Engineer: The target is dTDP-4-dehydrorhamnose 3,5-epimerase from a Marinimicrobia bacterium, and the binder is a 77-residue minibinder.

Target sequence: MELKQIDGGIHIDERGTVSFVNDFQFDQVKRFYTVRNHRSPFIRAWHGHKKEGKYVTVVNGSAIIGAIKIENWDNPSENKDISKFVLSSTKPSILSIPSGYANGMMTLEKDTIIMVFSTSSLEESLKDDIRFDSKQWDIWEIKEK

Starting binder: DDEEIFEFDATKFTKLLNEAKKAAQEGDKEKARELIEEIKEELAKQAAEKGLGEDFADLMKTILGFQLYQVLYQLDQ

This is the structural model for those sequences.
């Protein structure tokens, strides 16, 4: 697993629409969950995992997803490999986040639903949840031009 | 309550997904349809345990589309 955004598509015909990401394999997934925030923008960050990998997608709406490779878990300021992705239900994709990363999410639209497929069981994930302040790596500003 | 998080166990679901893909690869459309209905039932069961009801429809479509798009397309032919 590598940090990667996997692009998909939308099939539309008279019966409706199907959003798909064909290059994503479910074999390593032990659980999945959804996140919906009652207000937007809303930040959930930073969640570090030494063993858990995640596949993140947006089912409805849009979100910013942050990922940072953690090389020193005891000194967060030394970690500088920060990546930022924009995911939208209008262009289906899945973001693959390996173990050894911290992740963060900011929903951009009301009623945005984020779906996460995880390589850890809930029990395993609860023992592998290392938190950092959302402002530790402050990628959340939306620039207006 | 600014956020809602709903957790699903993927263990049985993953087995059913792999069986459905295999059935479709072998040309057994009826078995593939049966397995897809079992997937829907398993997801609906877990959703009902969480009180999700109709809010679950978009999640179902996303999971089926991501994993089984080609199978679903073939079965609709």
């Amino acid at each position: 697993m590598e940090l990667k955004q996997i692009d998909g598509g939308i099939h539309i015909d008279e019966r409706g629409t199907v959003s798909f990401v064909n290059d994503f394999q479910f074999d390593q997934v032990k659980r999945f969950y959804t996140v919906r925030n009652h207000r937007s923008p809303f930040i959930r960050a930073w969640h570090g995992h030494k063993k858990e990998g995640k596949y993140v997608t947006v089912v409805n709406g849009s979100a910013i997803i942050g990922a940072i490779k953690i090389e020193n878990w005891d000194n967060p300021s030394e970690n500088k490999d920060i990546s930022k992705f924009v995911l939208s239900s209008t262009k289906p994709s899945i973001l693959s986040i390996p173990s050894g990363y911290a992740n963060g999410m900011m929903t951009l639209e009301k009623d945005t639903i984020i779906m996460v497929f995880s390589t850890s069981s809930l029990e395993e994930s609860l023992k592998d949840d290392i938190r950092f302040d959302s402002k530790q790596w402050d990628i959340w500003e939306i620039k207006e031009k | 309550d600014d956020e809602e998080i709903f957790e699903f166990d993927a263990t049985k679901f993953t087995k059913l997904l792999n069986e459905a893909k295999k059935a479709a690869q072998e040309g057994d459309k009826e078995k593939a349809r049966e397995l897809i209905e079992e997937i829907k039932e398993e997801l609906a069961k877990q959703a009902a345990e969480k009180g999700l009801g109709e809010d679950f429809a978009d999640l179902m479509k996303t999971i089926l589309g991501f994993q089984l798009y080609q199978v679903l397309y073939q079965l609709d032919q």

What does the site look like?

Analyst: It consists mostly of strands and adjoining loops. The binder's acidic N-terminal tail runs along the target's F32 to R36, while its third helix covers a hydrophobic surface including the target's I94, M115 and F117. All structures and binding changes here are a computational model's predictions, not observations. Each design is compared with the parent sequence, the best so far.

Engineer: What happens with E3→L + T14→W + L43→Y + F66→S?

Analyst: The design is predicted to destabilize the complex greatly, and no reliable binding mode emerges. In the parent, binder E3 pairs with target R44, L43 touches target F32, and F66 nestles among the target's F20, V21, I94 and F117. Serine probably cannot fill that space, though any of the substitutions could contribute.

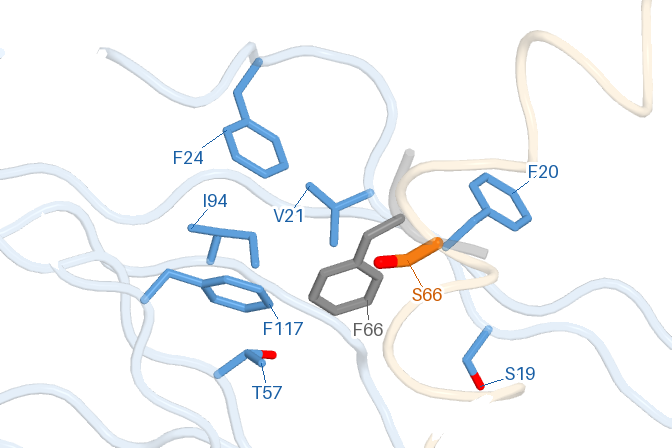
Binder F66→S near target F20, V21, I94 and F117, with the old side chain gray, the new one orange and target residues blue. Dashes in these pictures mark polar contacts in a single prediction; the text counts only contacts that most of the models share.

Engineer: And E4→M + D9→R + L43→F?

Analyst: A large destabilization is predicted, again with uncertain placement. Binder E4 normally rests against target H38 and shares a backbone hydrogen bond with target R36, while D9 only grazes target K30. A bulkier ring at binder position 43 may fit poorly, but that effect is not isolated.

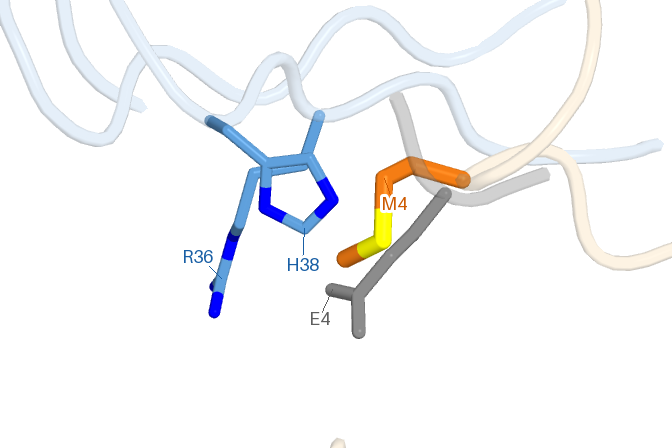
Binder E4→M with target R36 and H38.

Engineer: What about Q70→D + Y73→I in the fourth helix?

Analyst: This is predicted to stabilize the complex and becomes the parent sequence. Binder I73 settles against target H11, which tyrosine only brushed, suggesting a better fit for a compact hydrophobic group. Position 70 stays marginal to target N22. Elsewhere, binder D55 gains a salt bridge to target R36.

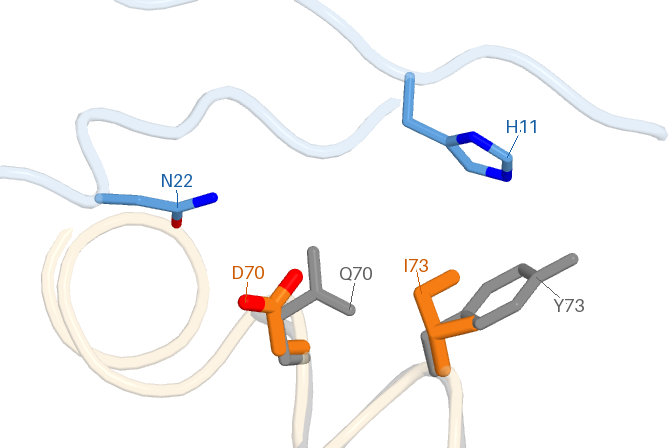
Binder Y73→I and Q70→D with target H11 and N22.

Engineer: How does E4→Y + I73→S compare?

Analyst: It is predicted to destabilize the complex. Binder Y4 keeps glutamate's contacts with target R36 and H38, whereas S73 loses hold of target H11. That points to the value of isoleucine, although binder T62 also loses contact with target V59 and M115.

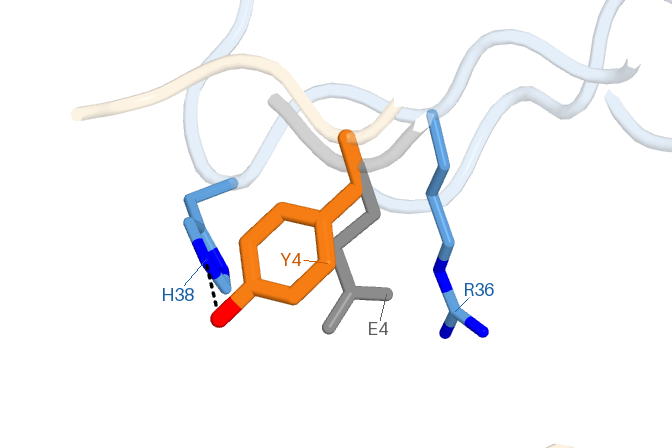
Binder E4→Y with target R36 and H38.

Engineer: What does F6→R + D55→A + M60→Y + G65→S do?

Analyst: The model predicts strong destabilization and cannot place the binder dependably. Alanine cannot form binder D55's salt bridge to target R36, which is one plausible cause. In the parent, F6 bonds to target T34 through its backbone, and M60 and G65 have little or no target contact.

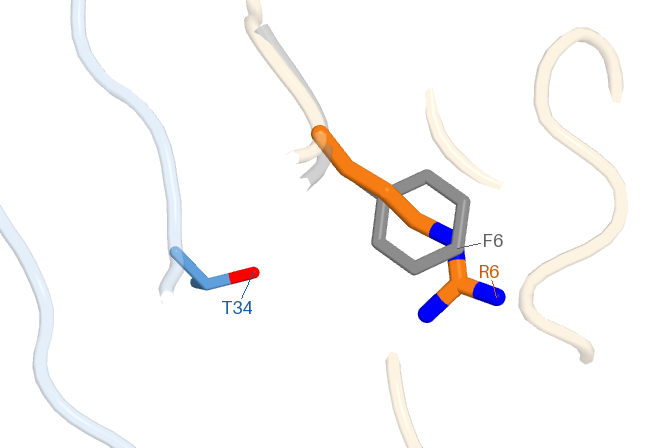
Binder F6→R with target T34.

Engineer: Suppose the design has D2→N + F6→N + D55→N.

Analyst: That too is predicted to destabilize the complex sharply, leaving the pose unresolved. Binder D2 and D55 pair with target R39 and R36 in the parent. Asparagine keeps roughly their shape without their charge, so lost attraction is a reasonable inference, though F6→N could also matter.

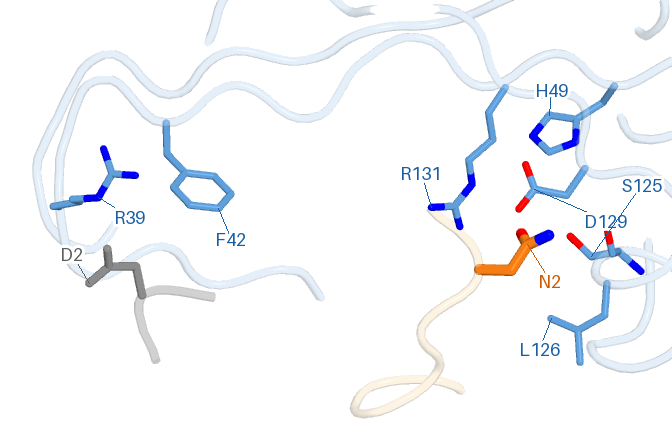
Binder D2→N laid onto the parent's pose, with target R39, F42, D129 and R131.

Engineer: And F6→H + E54→D + G65→Y?

Analyst: Predicted stability is essentially unchanged, so the parent sequence stays. Binder H6 preserves the backbone bond to target T34, and neither acid at position 54 engages the target steadily. Binder Y65 reaches target V18, but contacts slip elsewhere, including binder T62 with target M115.

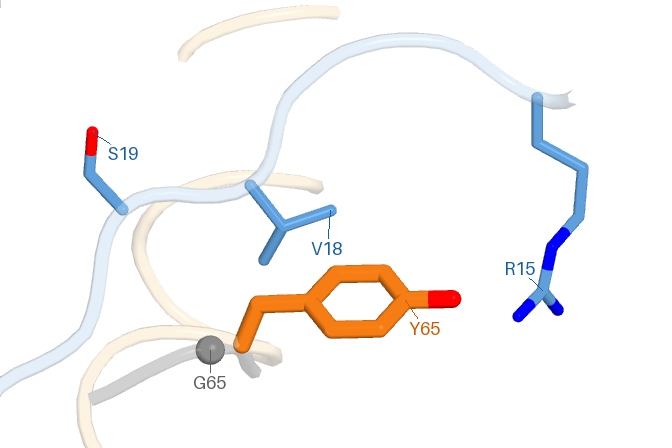
Binder G65→Y with target R15, V18 and S19.

Engineer: What comes of D2→R + F8→M + F13→I + F66→L?

Analyst: It is predicted to destabilize the complex substantially. Binder M8 and I13 still meet target F32, but R2 loses aspartate's salt bridge to target R39 and backbone bond to target H38. Binder L66 reaches target F117 while giving up target S19 and T57. Charge reversal and the missing ring are both plausible costs.

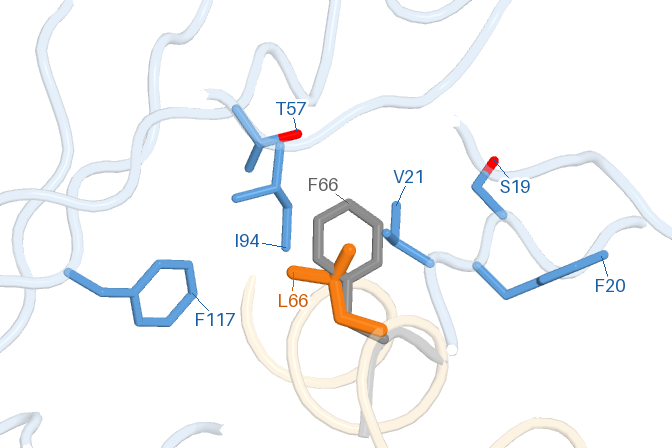
Binder F66→L with target S19, F20, V21, T57, I94 and F117.

Engineer: How about F6→H + Q67→P?

Analyst: The prediction is neutral, and neither substitution is kept. Binder H6 again retains the backbone bond to target T34. Proline at 67 gives up glutamine's hydrogen bond to the backbone of target F24 but still lies against target F26, so that bond appears dispensable.

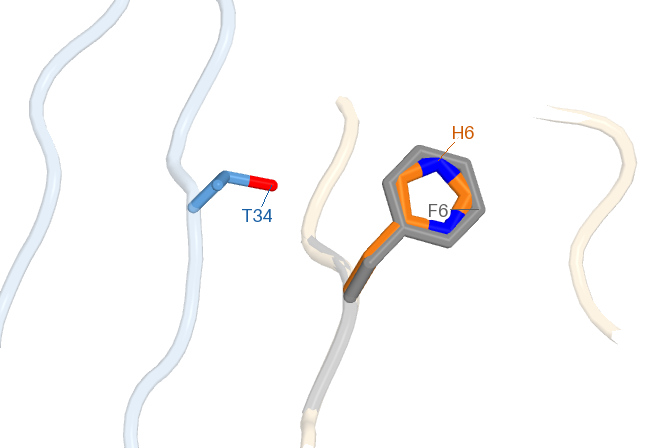
Binder F6→H with target T34.

Engineer: What is the result for D1→Y + L43→E + K61→F + I63→P?

Analyst: Severe destabilization is predicted, with no trustworthy arrangement of the chains. Binder L43 and I63 both contact target F32 in the parent, and I63 also meets target M115. Glutamate brings charge to this hydrophobic patch, and proline may distort the third helix. D1 and K61 only skim the target.

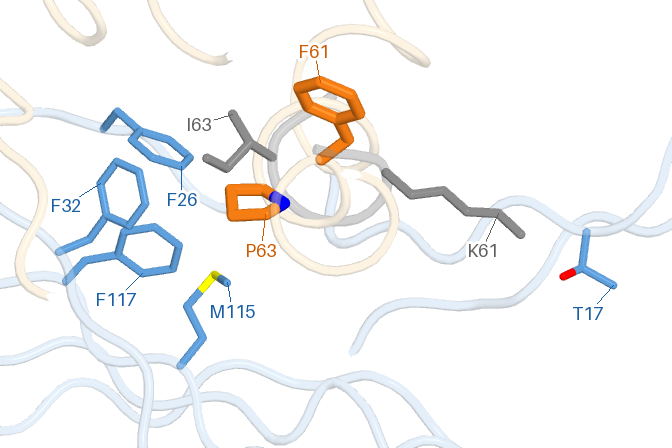
Binder I63→P and K61→F with target T17, F26, F32, M115 and F117.

Engineer: And N18→R + L59→I + Q67→P + Y69→G?

Analyst: These are predicted to stabilize the complex greatly, and all enter the parent sequence. Binder R18 forms a salt bridge with target D27, which asparagine hardly reached. I59 keeps target M115 and trades target F32 for T34, while P67 stays against target F26. G69 gives up tyrosine's contacts with target H11, yet binder F66 gains a backbone bond to target V21, perhaps because the smaller residue allows a closer approach. Binder E54 also pairs with target R36. No single substitution can take the credit.

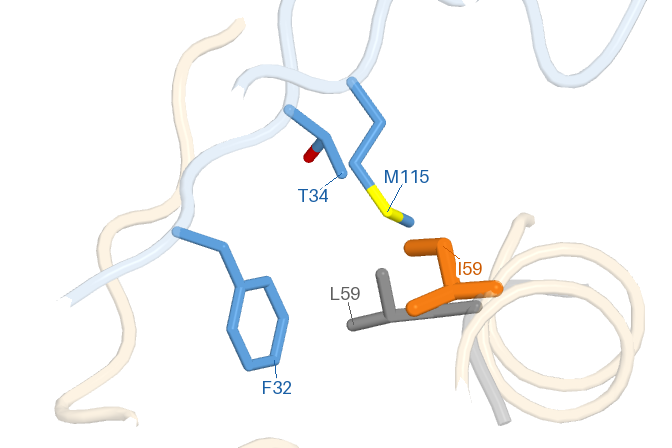
Binder L59→I with target F32, T34 and M115.

Engineer: What does E54→D + K61→N change?

Analyst: The pair is predicted to destabilize the complex. Binder D54 loses the salt bridge to target R36, plausibly because aspartate is shorter. That fits the earlier neutral design containing E54→D, whose parent had no such bridge to lose. Binder position 61 remains peripheral, shifting from target T17 toward S19.

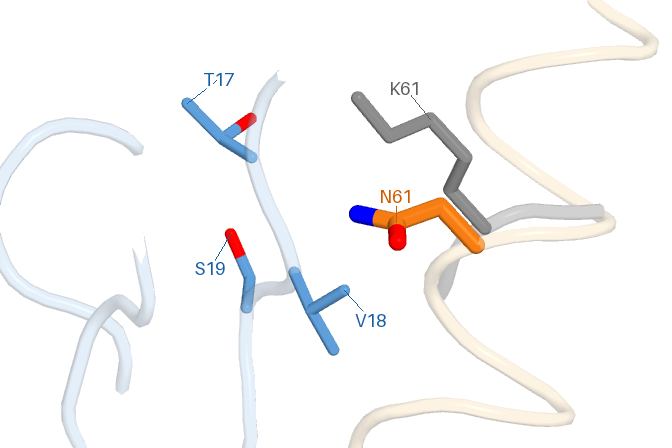
Binder K61→N with target T17, V18 and S19.

Engineer: How does F6→E + E7→G + T62→V fare?

Analyst: It is predicted to stabilize the complex and becomes the parent sequence. Binder V62 keeps target V59 and M115 and adds F117, where replacing threonine's hydroxyl with a methyl should suit the nonpolar surroundings. The tail also rearranges. Binder E6 exchanges the backbone bond to target T34 for contact with target L122, and G7 forfeits the salt bridge to target R31. Meanwhile, binder D1 and D2 pair with target R131 and R44. Either the helix or the tail could supply the gain.

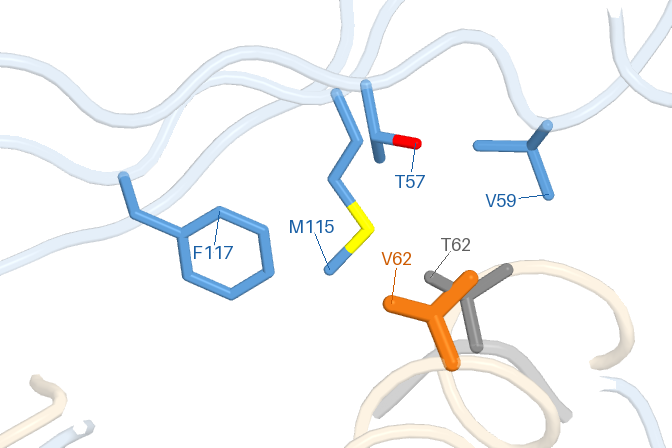
Binder T62→V with target T57, V59, M115 and F117.

Engineer: What about G7→E + D55→L + K61→N?

Analyst: The model predicts a large destabilization. Binder E7 regains its bridge to target R31, but L55 loses aspartate's bridge to target R36 and hydrogen bond to target T34. Binder E3 also leaves target H47 and H49, while position 61 stays marginal. Losing the acid at 55 probably matters, consistent with the alanine and asparagine designs.

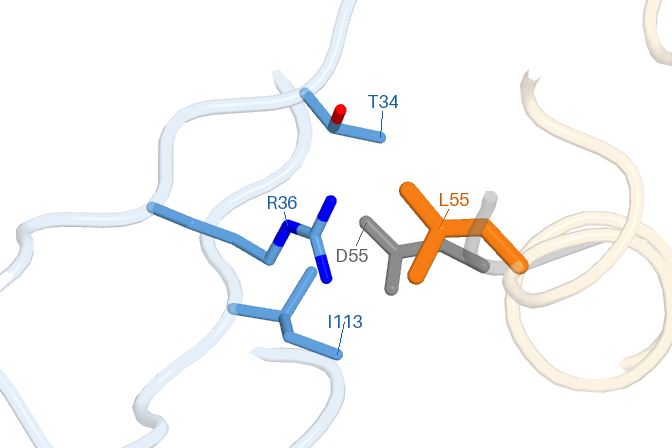
Binder D55→L with target T34, R36 and I113.

Engineer: And T14→I + L17→K + L43→F + F66→L?

Analyst: This combination is predicted to destabilize the complex heavily. Binder I14 adds contact with target F26, and K17 still touches it, though with a charged side chain. F43 loses target F32. Binder L66 loses target T57, P92 and I94, along with backbone bonds to target V21 and N22, suggesting that leucine fills this space less well than phenylalanine.

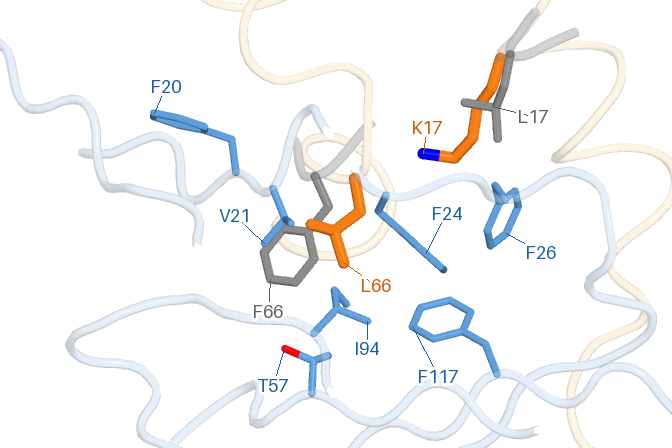
Binder F66→L and L17→K with target F20, V21, F26, T57, I94 and F117.

Engineer: What happens with D2→W + G65→Y + D76→M?

Analyst: Destabilization is predicted. Binder W2 lies against target V35, R44 and M105 but cannot keep the salt bridge to R44. Y65 reaches target V18, and M76 retains the backbone bond to target R15 while adding nonpolar contact. The extra bulk apparently fails to repay lost charge pairs, which include binder R18 with target D27.

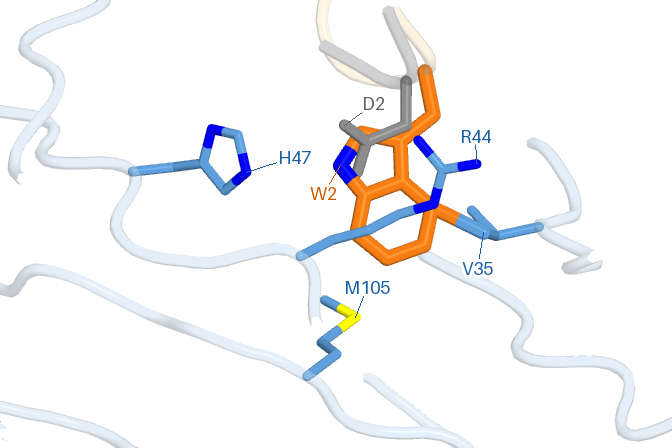
Binder D2→W with target V35, R44, H47 and M105.

Engineer: And D1→S + G7→E?

Analyst: They are predicted to destabilize the complex greatly. Binder S1 loses the bridge to target R131. Although E7 pairs with target R31, binder D2 separates from target R44 and E3 from target H47 and H49. Both designs restoring E7 disturb E3, so glycine may permit the tail's new path, but neither isolates it.

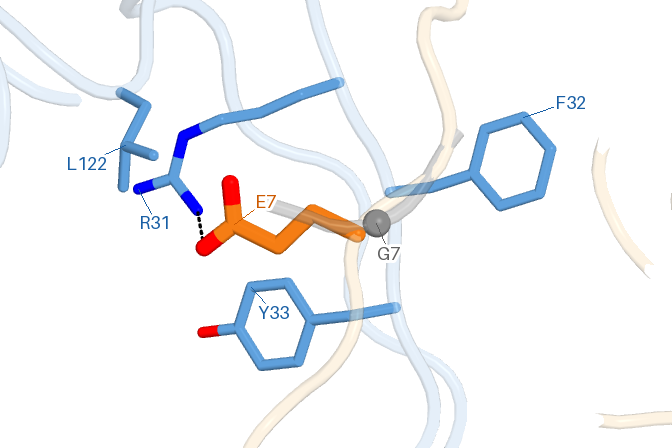
Binder G7→E with target R31, F32, Y33 and L122.

Engineer: Which design is best overall?

Analyst: The one carrying F6→E + E7→G + N18→R + L59→I + T62→V + Q67→P + Y69→G + Q70→D + Y73→I. It is predicted to stabilize the complex greatly relative to the start, with a confidently modelled interface.

Its sequence is: DDEEIEGFDATKFTKLLREAKKAAQEGDKEKARELIEEIKEELAKQAAEKGLGEDFADIMKVILGFPLGDVLIQLDQ

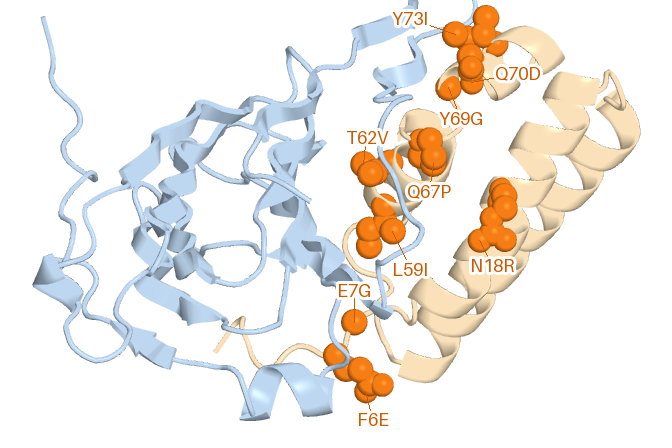
The whole final complex, with the target pale blue, the binder pale orange and side chains that differ from the start as orange spheres.

Engineer: So what does this target want from a binder?

Analyst: The predictions favor a hydrophobic center with charge pairs around it. Binder F8, A10, F13, L17 and L43 cover the patch around target F26 and F32. Branched I59, V62 and I63 cover target M115 and F117, phenylalanine at 66 fills the space by target F20, V21 and I94, and I73 meets target H11.

Around these, they favor acids at binder positions 1 and 2 for target R131 and R44, E54 and D55 for target R36, and R18 for target D27. Glycine at 7 and 69 accompanies the preferred arrangement.

They argue against shrinking F66, putting rings or charge at 43, placing proline at 63, or removing the acids at 1, 2 and 55. Because substitutions always come in groups, these preferences remain inferences.